Biochemist: What stands out on this target, the small ribosomal subunit protein bS20 from Chloroflexota?

Structural biologist: A methionine near the end of the last helix, touched by both chains of our antibody Fv. It lies among hydrophobic and charged helical residues, just before a tail ending in two glycines.

Biochemist: Here is the target: MPRIKLANKIARATERRRLRNSTTKSRMKTAIAKVGKLIVAGNMELAEKETVKAISYIDKAVSAGVIHRNKGARLNSQLTRQLNQAMSKEKGG

And the starting Fv: VH: EVQLVESGGGVVQPGRSLRLSCAASGFDFSSKYMHWVRQAPGRGLEWVAVISSDSSSKHYVDSVKGRFTISRDNSKNTLYLQMNSLRAEDTAVYFCASSSFSFRSPFRYWGQGTLVTVSS VL: DIQMTQSPSSLSASVGDRVTITCRASQSIEIHLNWYQQKPGKAPNLLIFATRILYSGVPSRFSGSGSGTEFTLTISSLQPEDFAAYYCLQSYSTPATFGQGTRLEIK

Structure prediction before any mutation:
């Protein structure tokens, strides 16, 4: 088998993996940022929905090896804490 | 510190009335949806009623419609449940609970409950 | 009205066991399912809201999953303090409805 043909097959596989990883990371980052925006806007119901989506993207990123599981755990904890703190804030008092 | 304290429970005969109160402190009561949830002795939880923050929206479980009225006084940080035409099946511990700015938000704060016993 | 069917109604397990409690809605409630724990003589405590988000202070051995009509609460390693009743609640549409509860007992 020609070495050039094998090298081209490897190059295509590497590029597909790179695009998948970039997309996974981008979706995760977008969802996390949107949670923050919804909290600032005071739209807590949408913030809850977007948090569930963000956690799913973080879990997918860990499963795919795009981020280490320790980073995934940290991101999930930070996101959950952010939402819980926003929901616990009270006027008056 | 958040507190919800129910009062007004007691023993009453069927057909009589009772008014429950829930005094709130430590949070912004006037911005929250408020709920009544009851639990018959040895039984599960049953949602009873909800009132929106400005009282513009009220909903009830079917078994109490026409007999119970949920209300609130935001100047006193107090939630009420007027229970008319009481029946034996209304016997339960009644909890008040607070959710956030929406019916769909979780019930985060709970009182310890007040017992209502309806018996002849 | 949206009916919530919770199973099992009771469960005996040992410390360290993994336990799973299931809740089924009669129609889609999207992600609007909450889990509560209630110890004898006490008010319920929120464990999980929006299907899988842990409430502040809840141990990480609790987890939730599901969407639409099928939901689960999992305790990955049962502790003595987890002996309690557990309820799911839908607050998607009125009337809000609880599952009938699951009593978790120590074997």
């Amino acid at each position: 088998m020609p070495r050039i043909k094998l090298a081209n097959k490897i190059a295509r596989a590497t590029e597909r993996r790179r695009l998948r990883n970039s997309t996974t990371k981008s979706r995760m980052k977008t969802a996390i940022a949107k949670v923050g925006k919804l909290i600032v806007a005071g739209n807590m119901e949408l913030a809850e929905k977007e948090t569930v989506k963000a956690i799913s993207y973080i879990d997918k990123a860990v499963s795919a090896g795009v981020i280490h599981r320790n980073k995934g755990a940290r991101l999930n904890s930070q996101l959950t804490r952010q939402l819980n703190q926003a929901m616990s804030k009270e006027k008056g008092g | 510190e958040v507190q919800l304290v129910e009062s007004g429970g007691g023993v009453v005969q069927p057909g009589r009335s009772l008014r429950l109160s829930c005094a709130a402190s430590g949070f912004d009561f006037s911005s929250k949806y408020m709920h009544w949830v009851r639990q018959a002795p040895g039984r599960g939880l049953e949602w009873v009623a909800v009132i929106s923050s400005d009282s513009s929206s009220k909903h009830y479980v079917d078994s109490v419609k026409g007999r119970f009225t949920i209300s609130r006084d935001n100047s006193k940080n107090t939630l009420y449940l007027q229970m008319n035409s009481l029946r034996a099946e209304d016997t339960a511990v009644y909890f008040c609970a607070s959710s956030s700015f929406s019916f769909r938000s979780p019930f985060r704060y709970w009182g310890q409950g007040t017992l209502v016993t309806v018996s002849s | 009205d949206i009916q919530m069917t919770q199973s099992p109604s009771s469960l005996s397990a040992s410390v360290g066991d993994r336990v799973t409690i299931t809740c089924r809605a009669s129609q889609s409630i999207e992600i609007h399912l909450n889990w509560y724990q209630q110890k004898p003589g006490k008010a319920p405590n929120l464990l999980i809201f929006a299907t899988r988000i842990l409430y502040s202070g809840v141990p990480s051995r609790f987890s939730g999953s599901g969407s639409g009509t099928e939901f689960t609460l999992t305790i990955s390693s049962l502790q003595p303090e987890d002996f309690a009743a557990y309820y799911c609640l839908q607050s998607y549409s009125t009337p809000a409805t609880f599952g009938q509860g699951t009593r978790l007992e120590i074997k």

How should I read the results?

Structural biologist: All structures and outcomes here are computed, with no experimental confirmation. Numbering is sequential along each chain. H: and L: mark the antibody's heavy and light chains, and unprefixed residues, like that methionine, M87, are the target's. Each variant is built on and compared with the reference, the best design so far.

Biochemist: L:R52, in CDR-L2, rests against V52 and I55 and forms a salt bridge with D59. True or false: with L:R52V, predicted binding falls below the reference's.

Structural biologist: True, far below, and the model cannot place the antibody reliably. Valine is hydrophobic but short and uncharged, so I infer that this position needs reach, positive charge or both.

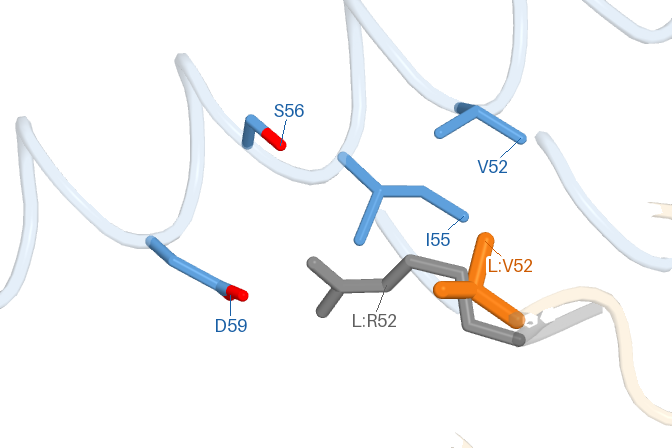
L:R52V laid onto the earlier pose near V52, I55, S56 and D59, with the old side chain gray, the new orange and target residues blue. These views use one predicted model apiece and draw its polar contacts as dashes; a bond that most other predictions lack is treated as absent in the text.

Biochemist: The framework residue L:F49 lies against E48, L83 and M87. Does L:F49N make this a weaker predicted binder?

Structural biologist: Yes, much weaker, with no dependable pose. A small polar amide probably cannot replace the broad ring covering the leucine and methionine.

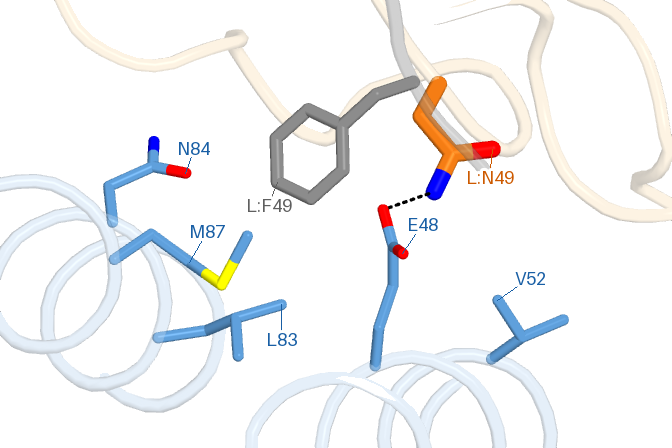
L:F49N with E48, V52, L83, N84 and M87.

Biochemist: Take L:F49L at that same patch, plus L:S56T in CDR-L2, where the serine touches N84 and hydrogen-bonds to it through its backbone. Does predicted binding survive intact?

Structural biologist: No, it drops sharply, and the docking is uncertain. Leucine may cover less than the ring, or threonine's extra methyl may crowd N84. The pair doesn't tell us which.

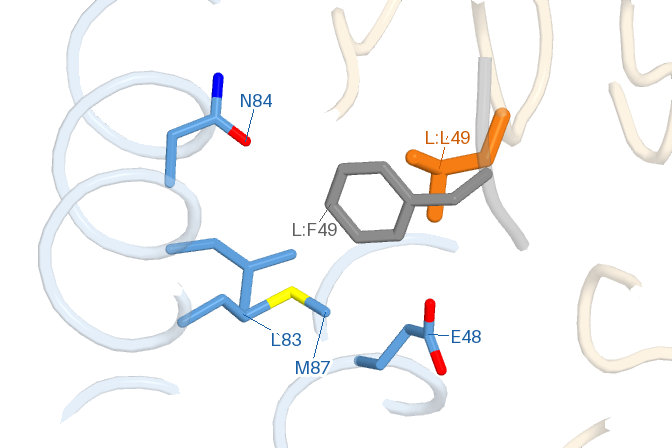
L:F49L with E48, L83, N84 and M87.

Biochemist: Now H:S105A, in CDR-H3, where the serine only grazes E48, with L:S56I beside N84. True or false: the model expects poorer binding.

Structural biologist: True, far poorer, and it finds no convincing placement. I suspect the branched isoleucine fits badly against N84, since H:S105 has little contact to lose, but neither replacement is isolated.

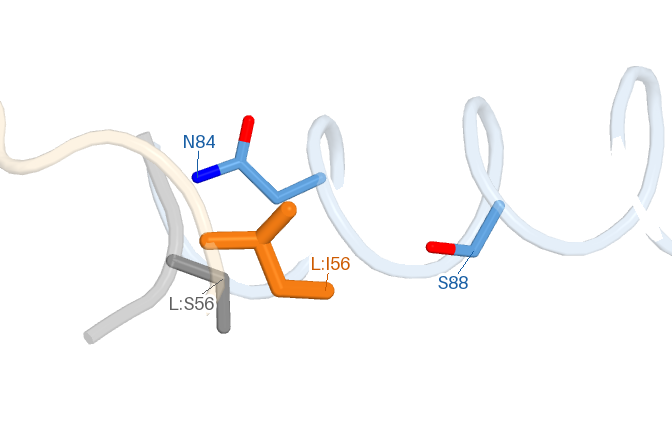
L:S56I with N84 and S88.

Biochemist: H:S102, also in CDR-H3, just brushes E45. Does H:S102R, together with L:S56T at the N84 contact, weaken predicted binding?

Structural biologist: Yes, greatly, again without a trustworthy pose. All the variants altering L:S56 fare badly, which suggests a need for a small residue there, though each carries another replacement.

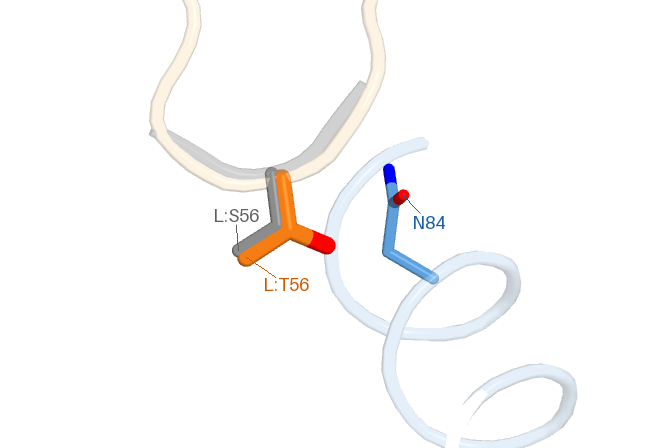
L:S56T laid onto the earlier pose beside N84.

Biochemist: H:K32, in CDR-H1, pairs with E90, and L:R52 pairs with D59 while lying across V52 and I55. Does modelled binding survive H:K32S and L:R52K intact?

Structural biologist: Yes, and it improves, so this becomes the reference. The pose shifts and both salt bridges go. L:K52 still covers V52 and I55 and now hydrogen-bonds to the target's S56. H:S32 barely reaches K89, while H:V2 gains contact with E90 and H:F101 with K89.

Lysine keeps the length and charge that valine lacks, and the smaller serine may let the tail settle differently. Neither can take sole credit.

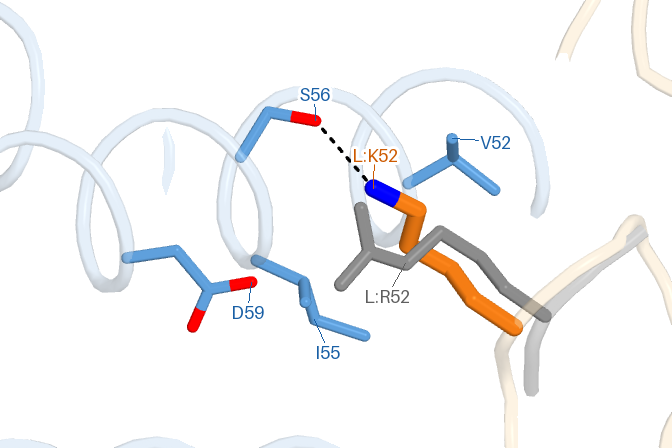
L:R52K with the target's V52, I55, S56 and D59.

Biochemist: In CDR-L2, L:I53 nestles against T51, V52 and L83, and the backbone of L:L54 hydrogen-bonds to N84. True or false: L:I53M with L:L54I lowers predicted binding.

Structural biologist: True, by a lot, and no reliable complex emerges. Both stay hydrophobic, so shape may be the issue. Flexible methionine could fill the patch less well, or isoleucine's branch could disturb the backbone facing N84.

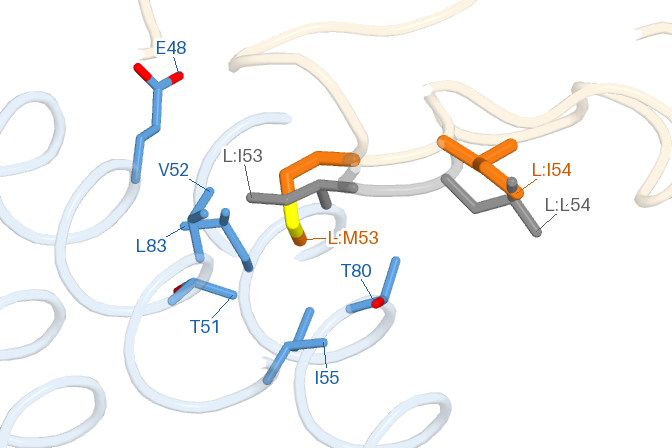
L:I53M and L:L54I with E48, T51, V52, I55, T80 and L83.

Biochemist: H:R108, in CDR-H3, leans on M87 and hydrogen-bonds to its backbone, while L:Y55, in CDR-L2, hardly touches N84. Do H:R108Y and L:Y55R give a weaker predicted binder?

Structural biologist: Yes, a far weaker one, in a different pose. H:Y108 contacts E48 and K49, hydrogen-bonding to E48, and L:R55 only skims E48 and M87. Losing the arginine's hold on the helix end is a plausible cause, though L:Y55R may contribute.

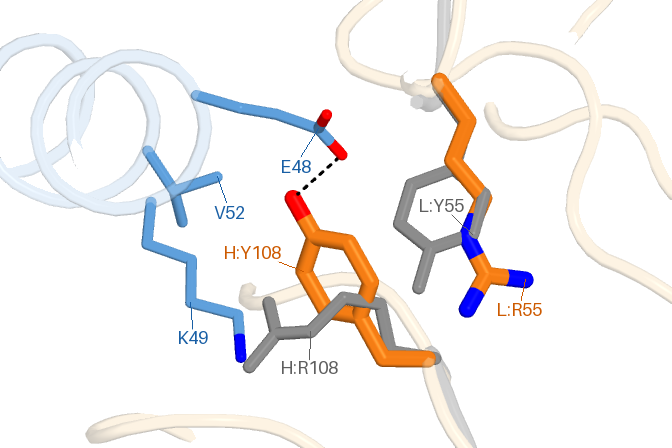
H:R108Y and L:Y55R with E48, K49 and V52, the old binder laid onto the new pose.

Biochemist: L:H32, in CDR-L1, now only grazes E45 and K49, as L:Y55 does N84. Does predicted binding come through L:H32Q and L:Y55L intact?

Structural biologist: No, it falls steeply, and the pose is unresolved. Such light contacts don't explain that. Perhaps one or both rings support the antibody's own loops.

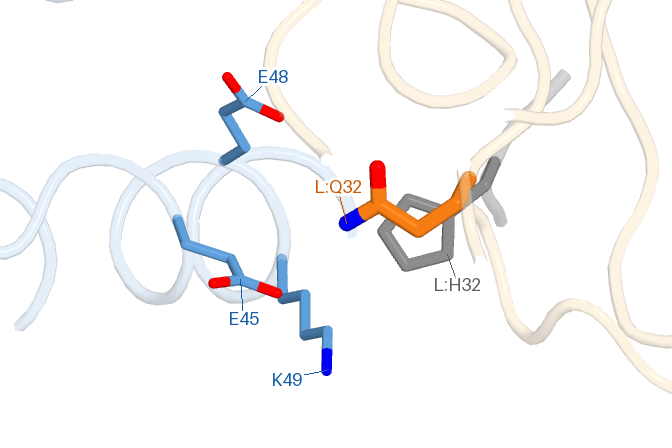
L:H32Q with E45, E48 and K49.

Biochemist: H:S31, in CDR-H1, hydrogen-bonds to K89, and L:I31, in CDR-L1, sits against K49 and V52. True or false: with H:S31Q and L:I31E, the antibody is expected to bind less well.

Structural biologist: True. L:E31 keeps both neighbours but forms no salt bridge with K49. H:Q31 has no stable target contact, and the H:V2 contact with E90 and H:F101 contact with K89 vanish. A looser tail could explain it, as could a charge beside hydrophobic V52.

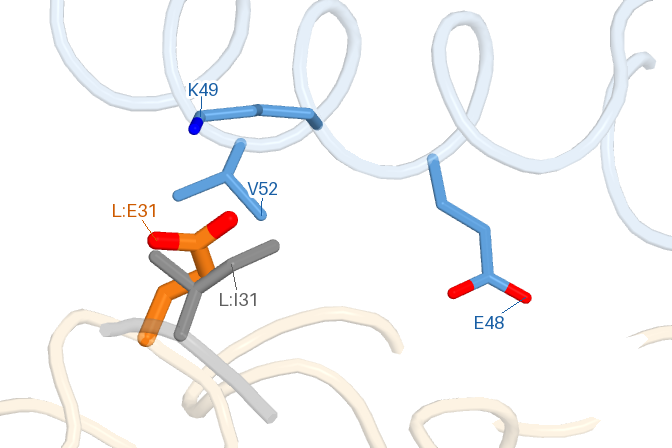
L:I31E with E48, K49 and V52.

Biochemist: Does H:S31V alone, replacing that hydrogen-bond partner of K89, weaken predicted binding?

Structural biologist: Yes. Valine makes no lasting contact, H:V2 loses E90, and H:F101 loses M87 and K89. Since glutamine also gives up the bond, serine's short reach and hydroxyl seem to help position the tail in this pose.

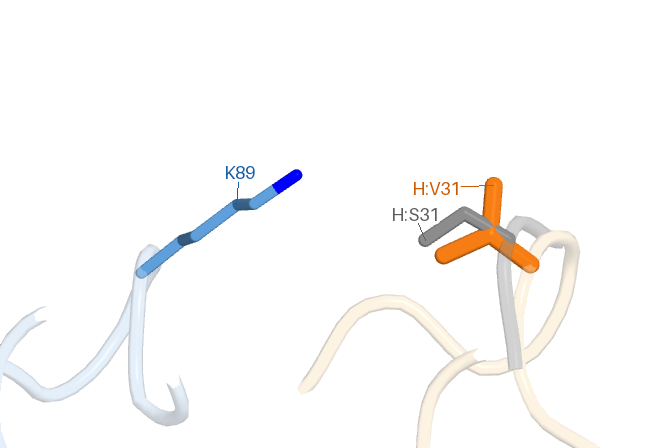
H:S31V beside K89.

Biochemist: H:S105 is only lightly in touch with E48 and M87. Does predicted binding survive H:S105R intact?

Structural biologist: Yes, and it strengthens, giving a new reference. The arginine lies against E45 and E48 and forms salt bridges with E48 and E90. H:F101 leaves M44 and M87 for E90, K91 and G92, and H:V2 loses E90. A long cation probably suits this acidic gap because it can link helix and tail.

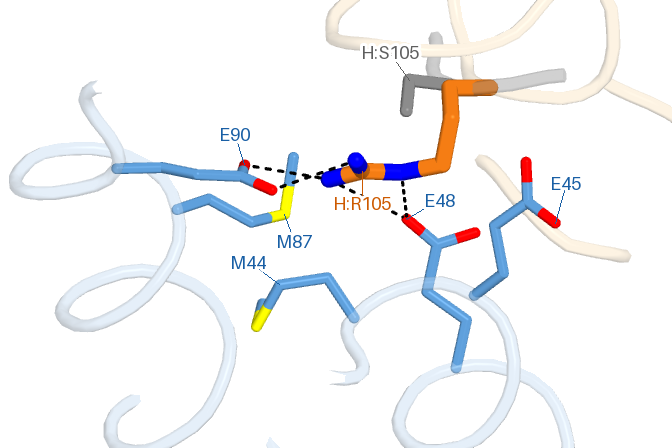
H:S105R with M44, E45, E48, M87 and E90.

Biochemist: Back to L:I31, against K49 and V52. True or false: with L:I31F, modelled binding no longer matches the reference's.

Structural biologist: False, it is about the same, and the reference stays. The ring touches the same residues, while L:I53 loses a contact with E48. The spot seems to accept either hydrophobic shape.

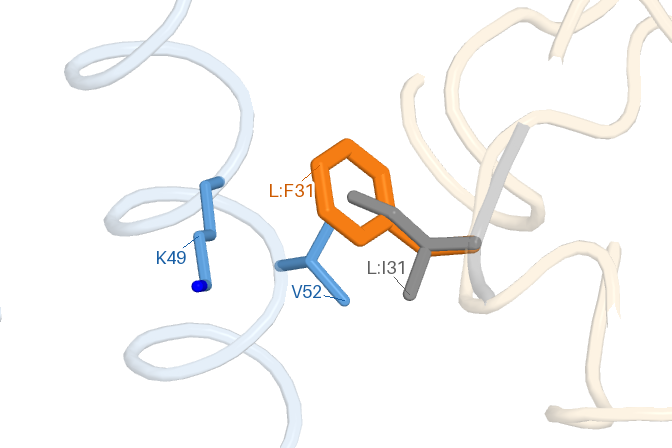
L:I31F with K49 and V52.

Biochemist: H:D28, in CDR-H1, only brushes K91 and G92. Does H:D28T, combined with L:I31F at K49 and V52, make a weaker predicted binder?

Structural biologist: No, a stronger one, and both replacements enter the reference. H:T28 rests on K91 and hydrogen-bonds to its backbone, including a main-chain pairing. H:F27 gains G92 and G93, and H:S32 bonds to the G93 backbone, although H:F101 loses K91 and L:I53 loses E48. L:F31 keeps its neighbours.

As L:I31F alone changes little, threonine likely supplies the gain. A neutral hydroxyl may suit the tail's backbone better than a carboxylate.

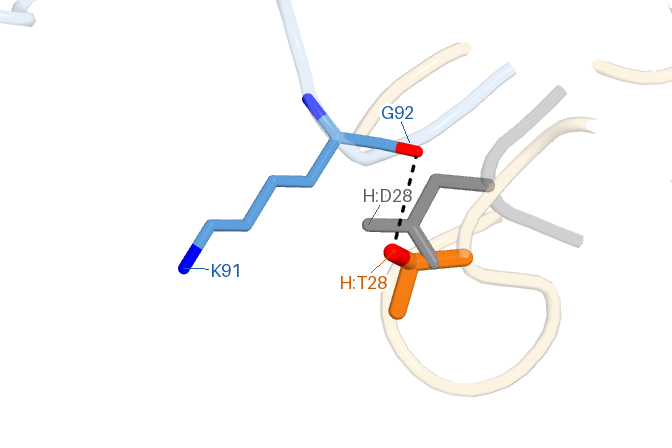
H:D28T with K91 and G92.

Biochemist: H:S100, in CDR-H3, lies against G92 and G93, while L:E30, in CDR-L1, now has no steady partner. Does predicted binding survive H:S100R with L:E30D intact?

Structural biologist: No, it weakens greatly. H:R100 touches G93 and bonds to its backbone, and L:D30 remains unengaged. However, H:T28 loses its bonds to K91 and H:F27 loses G92, so the arginine may be displacing the tail.

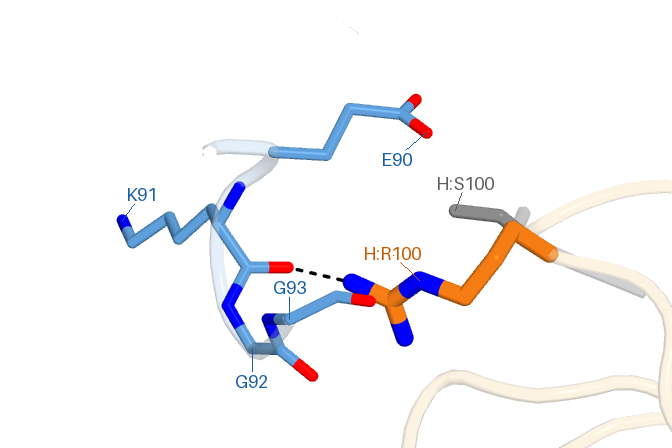
H:S100R with E90, K91, G92 and G93.

Biochemist: Take H:S100R alone, against those glycines. True or false: predicted binding is worse than the reference's.

Structural biologist: True, far worse, so this replacement is enough to do the damage. The arginine touches both glycines and bonds to the backbone of K91 and G92. But H:F27 loses both glycines, and the main-chain pairing of H:T28 slips from K91 to G92. I infer that its bulk pushes the tail out of place despite the new bonds.

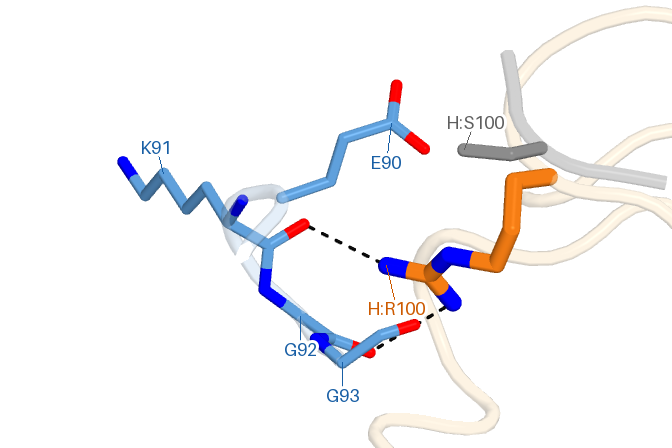
H:S100R alone, with E90, K91, G92 and G93.

Biochemist: Which design comes out best overall?

Structural biologist: The one carrying H:D28T, H:K32S, H:S105R, L:I31F and L:R52K. Its modelled interface is confident, and its predicted binding is far better than the start's. Its sequence is: VH: EVQLVESGGGVVQPGRSLRLSCAASGFTFSSSYMHWVRQAPGRGLEWVAVISSDSSSKHYVDSVKGRFTISRDNSKNTLYLQMNSLRAEDTAVYFCASSSFSFRRPFRYWGQGTLVTVSS VL: DIQMTQSPSSLSASVGDRVTITCRASQSIEFHLNWYQQKPGKAPNLLIFATKILYSGVPSRFSGSGSGTEFTLTISSLQPEDFAAYYCLQSYSTPATFGQGTRLEIK

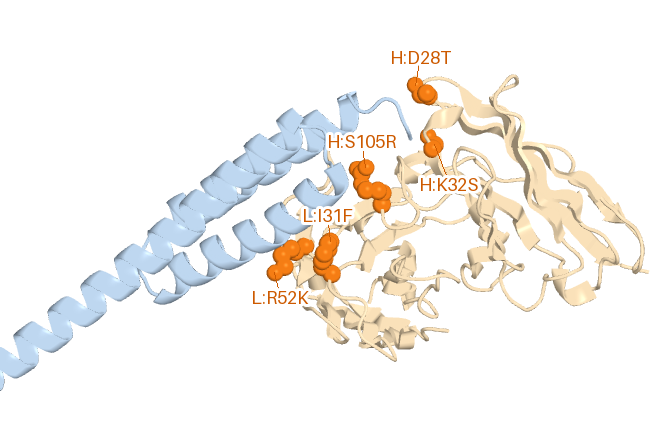
The final complex, with the target pale blue, the binder pale orange and side chains that differ from the start as orange spheres.

Biochemist: So what does this target want from a binder?

Structural biologist: On the helices, the predictions favor aromatic L:F49 over L83 and M87, branched L:I53 against T51, V52 and L83, and a long cation at L:52 across V52 and I55. L:31 accepts isoleucine or phenylalanine. They also favor keeping L:L54 and L:S56 bonded to N84, and H:R108 at M87, though that evidence comes from paired replacements.

Between E48 and E90, they favor arginine at H:105. Along the tail, they favor small hydroxyl-bearing residues, threonine at H:28 and serine at H:31, H:100 and perhaps H:32, leaving room for H:F27 and H:F101 to lie against the glycines.

They argue against shrinking L:F49, putting a short hydrophobic residue at L:52 or crowding the tail with arginine at H:100. More tentatively, they discourage branching at L:56 and removing the rings at L:32 and L:55.